An aspartate, set just after a glycine on a strand of acireductone dioxygenase, marks the site addressed here by a 66-residue, three-helix minibinder. Every structure and every effect on binding described below is computed, and none has been measured.

Target sequence: MKKDPQKDHLARGGRAQIELLFLLDADKYKNDPALEKIRRERNYSWMDIITICKDKLPNYEEKIKMFYEEHLHLDEEIRYILEGSGYFDVRDKEDKWIRISMEKGDLITLPAGIYHRFTLDEKSYVKAMRLFVGEPVWTAYNRPADHFDVREQYVRFLAQTV

Starting binder: MSYQDMLMYAIAKGDKDAVYDLLAQLKELRRTYLAMQATESDEEYDRLEREFDEVFDRIYEIMDAI

That aspartate is target Asp106, which faces the binder's second helix, as do target Phe22 and Leu23 nearby. The first helix reaches target Tyr154, Phe157 and Thr161, and the third lies by target Arg12. Each candidate is compared with the working design, the best so far, which is initially the starting binder.

With valine in place of Asp53 in the third helix, the first candidate scores level with the working design. The aspartate forms a salt bridge with target Arg12, whereas valine only grazes it. That charge pair appears dispensable, but its removal brings no gain and is not kept.

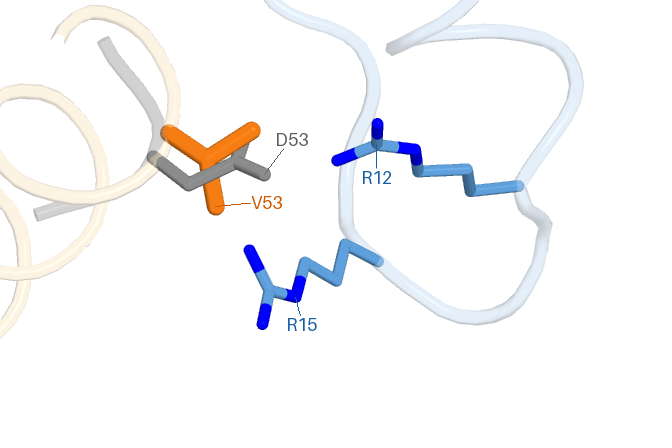
Valine in place of Asp53 near target Arg12 and Arg15, with the old side chain gray, the new one orange and target residues blue. Here and below, any dashes link polar atoms that lie close in one sampled model; the discussion ignores those that don't recur across predictions.

Leucine in place of Tyr9, in the first helix, leaves the score essentially unchanged. Tyrosine rests against target Thr161 and the smaller leucine hardly reaches it, so this contact seems to contribute little. Tyrosine stays.

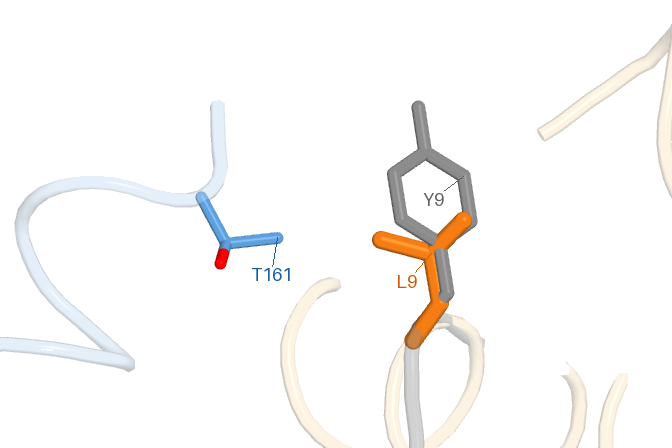
Leucine in place of Tyr9, beside target Thr161.

Valine in place of Arg30 in the second helix, together with arginine in place of loop residue Glu40, scores far below the working design. Arg30 forms salt bridges with target Glu103 and Asp106 and hydrogen bonds to the backbone of target Lys104 and Gly105. Valine retains only the packing on target Leu23. Position 40 has no stable target contact in either form, which makes Arg30 the likelier source of the loss, although the changes are not separated.

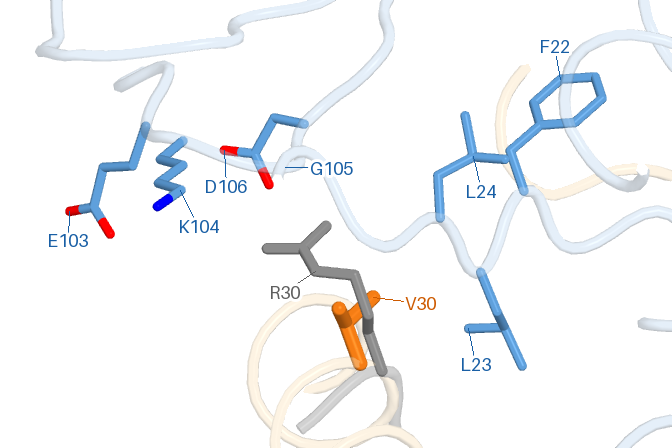
Valine in place of Arg30, with target Phe22 to Leu24 and Glu103 to Asp106.

A candidate with isoleucine in place of Tyr3 in the first helix and histidine in place of Leu29 in the second scores below the working design. Tyr3 lies against target Phe22, while isoleucine merely brushes target Leu21. Leu29 covers target Ile18 and Leu23, while the more polar histidine scarcely meets the latter. Both changes thin the hydrophobic packing, and either could be responsible.

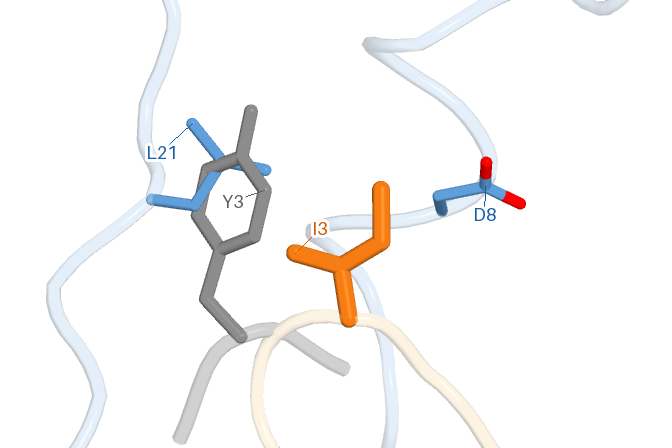
Isoleucine in place of Tyr3 near target Asp8 and Leu21, with the old binder laid onto the new pose.

Aspartate in place of Ser41, in the loop before the third helix, makes no appreciable difference. Neither side chain holds a contact with the target, so the added charge has no evident partner. It is not adopted.

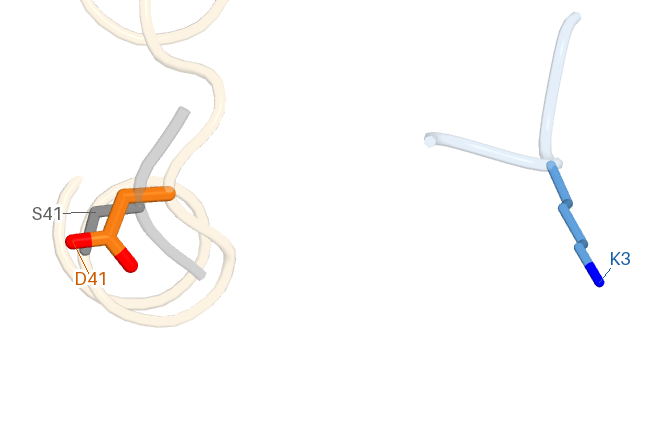
Aspartate in place of Ser41, with target Lys3.

Glutamate in place of Arg30 scores far below the working design. Arginine's salt bridges and backbone hydrogen bonds disappear, and the new carboxylate sits against target Gly105, close to the like charge of target Asp106. Repulsion probably compounds the lost bonds. A new salt bridge between binder Asp57 and target Arg15 does not compensate.

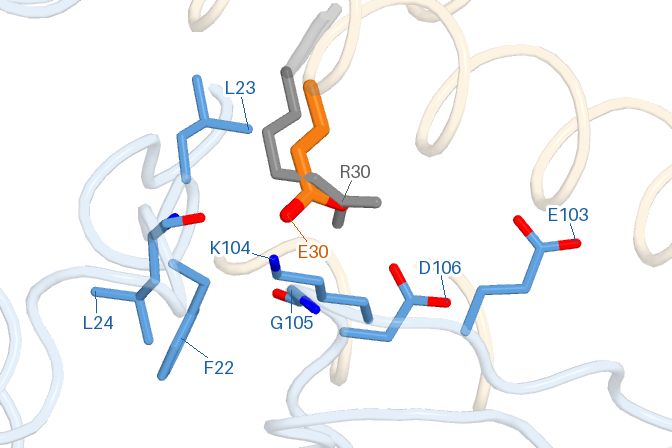
Glutamate in place of Arg30, with target Phe22 to Leu24 and Glu103 to Asp106.

The score holds steady with methionine in place of Leu7 in the first helix. Leucine makes only glancing contact with target Ile108 and methionine has no lasting partner, so there seems little to lose. Leucine is retained.

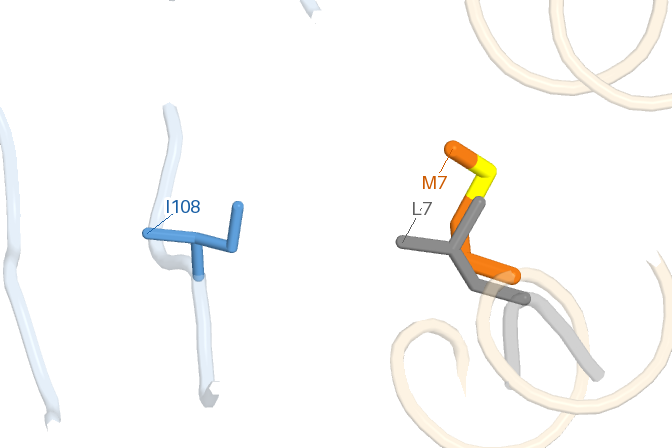
Methionine in place of Leu7, near target Ile108.

Arginine in place of Lys27, in the second helix, scores above the working design. Lysine already packs against target Glu103, pairs with target Asp106 and hydrogen bonds to the backbone of target Ser101. Arginine preserves these contacts, adds packing on target Phe22 and takes over the Glu103 salt bridge from binder Arg30. Its broad guanidinium group plausibly spans the neighboring acids more easily than lysine's amine. This candidate becomes the working design.

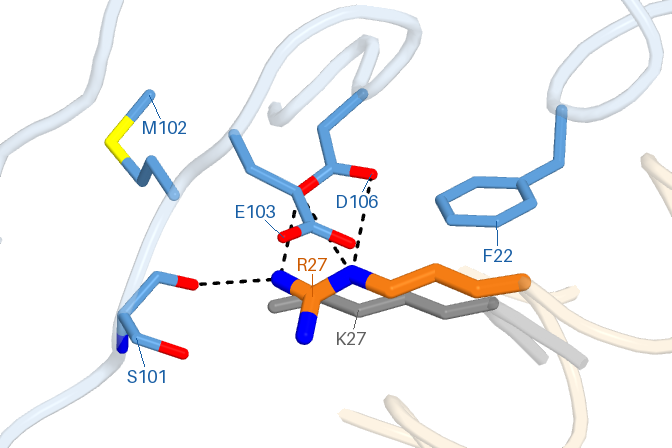
Arginine in place of Lys27, with target Phe22, Ser101 to Glu103 and Asp106.

With serine in place of Arg30, the score falls far below that of the new working design. Serine stays against target Phe22 and Leu23 and hydrogen bonds to the Phe22 backbone, but it is too short to reach target Lys104, Gly105 or Asp106. Since serine is neutral, losing arginine's contacts appears costly even without repulsion.

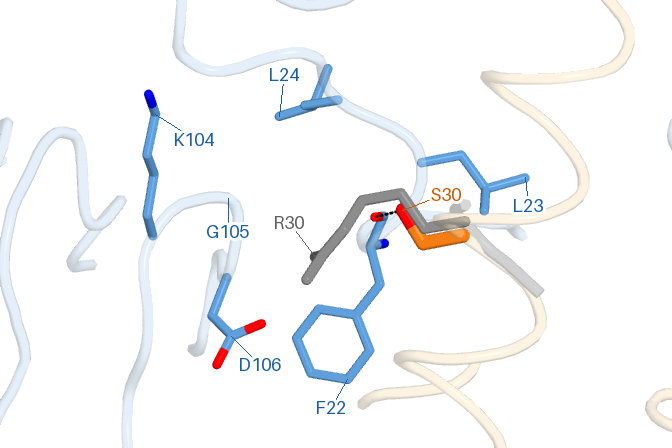
Serine in place of Arg30, with target Phe22 to Leu24 and Lys104 to Asp106.

Lysine in place of Arg30, combined with glutamate in place of Asp64 in the third helix, scores far below the working design. Lysine keeps the salt bridge with target Asp106, the hydrogen bond to the target Gly105 backbone and the packing on target Leu23. It loses the bond to the target Lys104 backbone and the packing on target Phe22 and Gly105. Position 64 remains clear of the target. The likely reading, with that second change as a caveat, is that positive charge cannot replace arginine's flat shape and spread of hydrogen-bond donors.

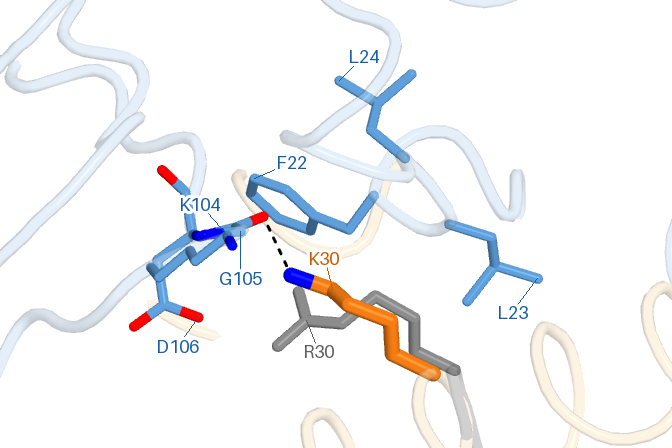
Lysine in place of Arg30, with target Phe22 to Leu24 and Lys104 to Asp106.

Histidine in place of Arg27 and histidine in place of Glu61 together score on a par with the working design. His27 gives up the salt bridges and the contacts with target Phe22 and Ser101, yet packs against target Glu103 and Asp106 and hydrogen bonds to the latter. Position 61, in the third helix, has no persistent contact. Salt bridges from position 27 may therefore be optional if another donor engages the acids. Neither change is carried forward.

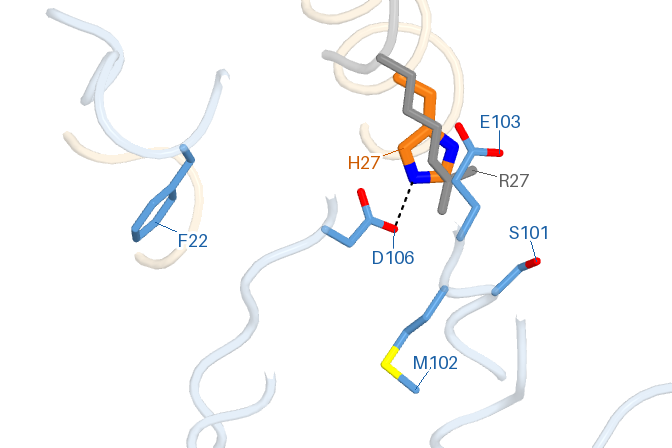
Histidine in place of Arg27, with target Phe22, Ser101 to Glu103 and Asp106.

Phenylalanine in place of Leu7 scores neither above nor below the working design. The ring reaches target Ile100, where leucine has no stable contact, but binder Tyr3 loses its hold on target Leu21 and Leu107. Gain and loss may cancel, and leucine remains.

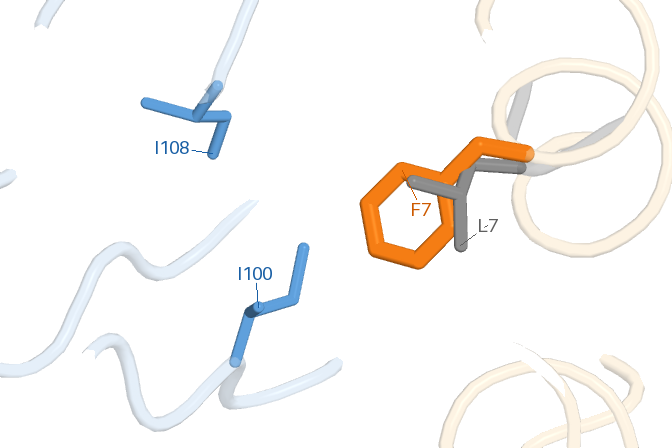
Phenylalanine in place of Leu7, with target Ile100 and Ile108.

Glutamate in place of Asp42, in the third helix, has no clear effect on the score. The charge is conserved and neither residue engages the target. The working design is left as it is.

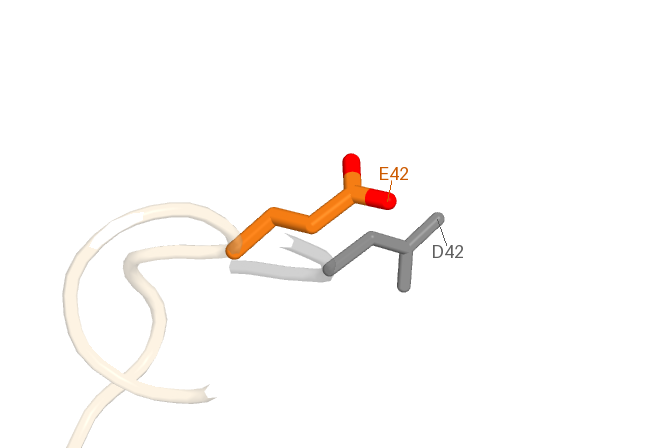
Glutamate in place of Asp42, with no target residue close enough to be drawn.

A candidate bearing glutamate in place of Gln37, late in the second helix, scores about even. Glutamine has no regular partner, while the variant gains a backbone hydrogen bond to target Lys2. This contact at the target's chain end apparently adds little, and the change is set aside.

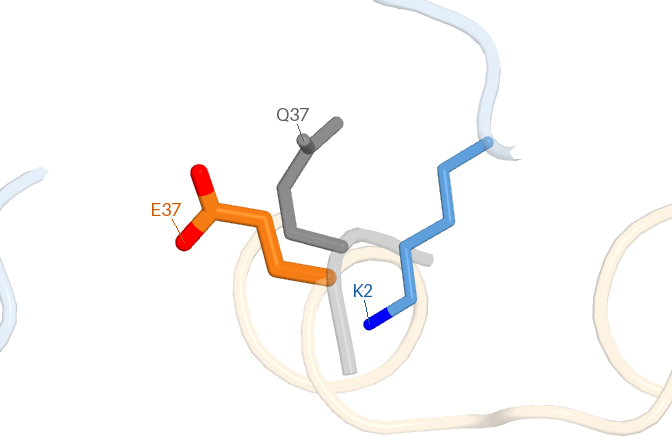
Glutamate in place of Gln37, beside target Lys2.

Alanine in place of Ser2, at the binder's amino terminus, with tyrosine in place of Leu29, matches the working design. Alanine drops serine's faint contacts with target Gln17 and Leu21. Tyrosine keeps the packing on target Leu23, exchanges target Ile18 for His9, and hydrogen bonds to target Gln6 and His9. Meanwhile binder Met8 leaves target Phe157 and meets target Ile114. The interface seems rearranged without net benefit, and the pair is not kept.

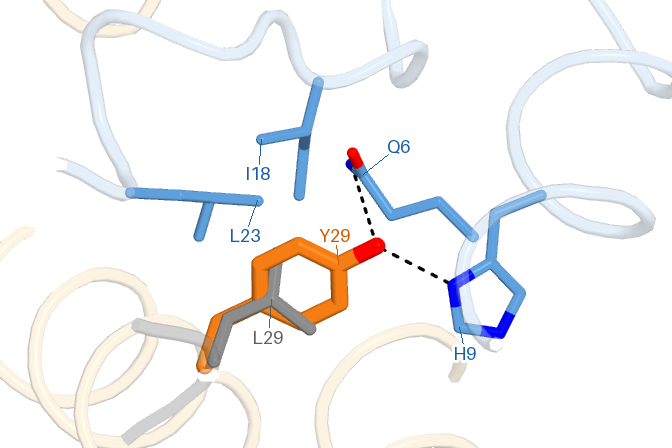
Tyrosine in place of Leu29, with target Gln6, His9, Ile18 and Leu23.

Proline in place of Arg27, with lysine in place of Asp64, scores far below the working design. No reliable pose is predicted, so new contacts cannot be assigned. Proline cannot make arginine's bonds to target Ser101, Glu103 and Asp106, and its missing backbone amide hydrogen tends to disrupt a helix. It is a more probable cause than the change at position 64, which lies away from the interface.

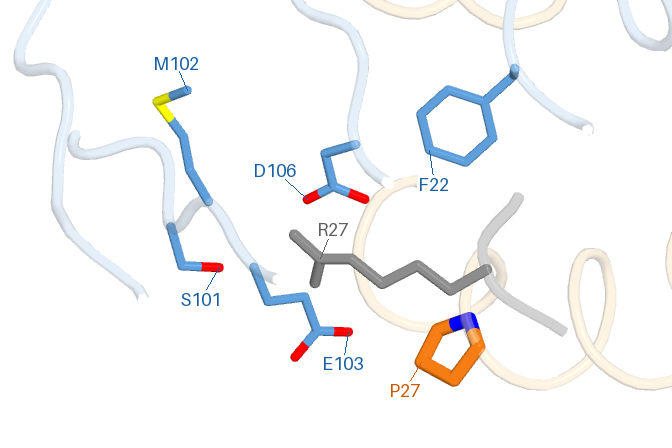
Proline in place of Arg27, laid onto the earlier design's pose, with target Phe22, Ser101 to Glu103 and Asp106.

Glycine in place of Lys16 and histidine in place of Tyr33, both in the second helix, score above the working design. Glycine surrenders lysine's hydrogen bond to the target Trp97 backbone and most of its contact with target Ile98. Histidine keeps tyrosine's packing on target Leu23, adds target His9 and Leu10, and hydrogen bonds to His9. Binder Met36 also meets target His9, and binder Glu49 pairs with target Arg12. A compact polar ring may suit this partly polar patch, though neither change is tested alone. Both enter the working design.

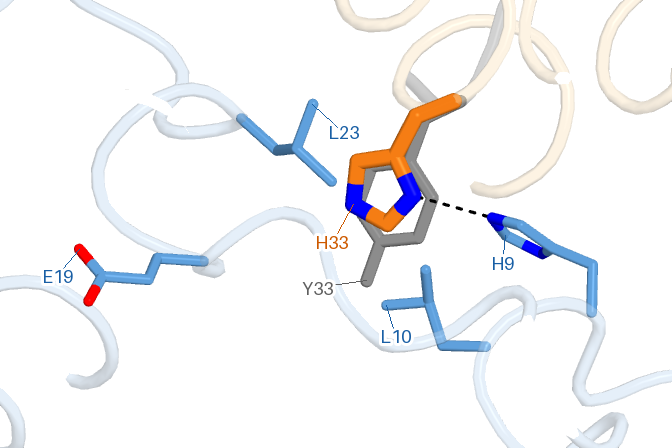
Histidine in place of Tyr33, with target His9, Leu10, Glu19 and Leu23.

Proline in place of Leu29, along with serine in place of Arg30, scores far below the working design. The complex cannot be modelled with confidence. Leu29 touches target Ile18 and Leu23 only lightly by now, but proline may distort the helix, while serine removes the network around target Asp106. Serine alone was already very costly, so proline's share is unknown.

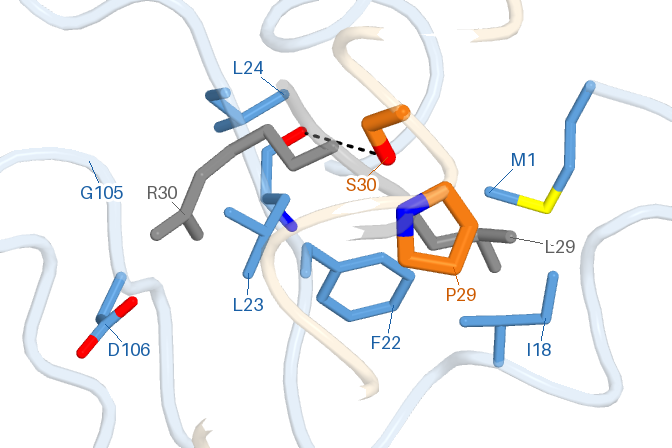
Serine in place of Arg30 and proline in place of Leu29, with target Met1, Ile18, Phe22 to Leu24, Gly105 and Asp106.

The best design overall carries glycine in place of Lys16, arginine in place of Lys27 and histidine in place of Tyr33. It scores above the starting binder, and its interface is predicted with confidence.

Final binder: MSYQDMLMYAIAKGDGDAVYDLLAQLRELRRTHLAMQATESDEEYDRLEREFDEVFDRIYEIMDAI

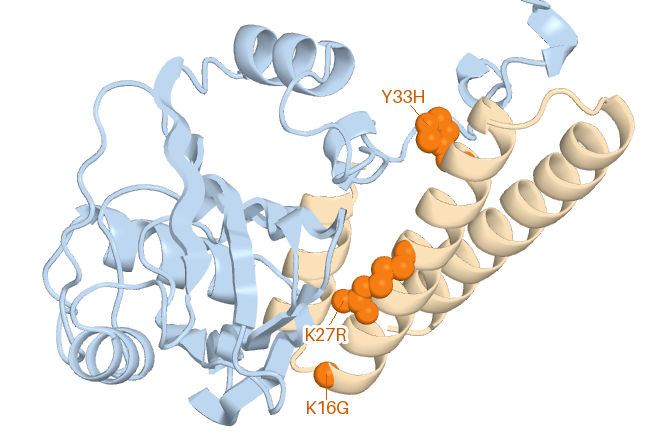
The final complex, with the target pale blue, the binder pale orange and side chains that differ from the start as orange spheres.

For this target, the predictions favor arginine at binder position 30 above all, pairing with target Asp106, bonding to the backbone of target Phe22, Lys104 and Gly105, and lying against target Phe22 and Leu23. At position 27 they favor arginine over lysine beside target Glu103 and Asp106, with histidine apparently tolerated. Histidine at position 33, facing target His9, Leu10 and Leu23, is favored in combination with glycine at position 16.

Hydrophobic packing surrounds this polar center in the model. Binder Tyr3, Leu23 and Leu26 meet target Phe22, while binder Met8 and Ala12 meet target Phe157, although among these only Tyr3 is varied. The changes tried at binder positions 7, 9, 37, 41, 42 and 53 matter little. The predictions disfavor short or acidic residues at position 30, probably lysine there too, proline within the second helix, and weakening the packing at positions 3 and 29 together.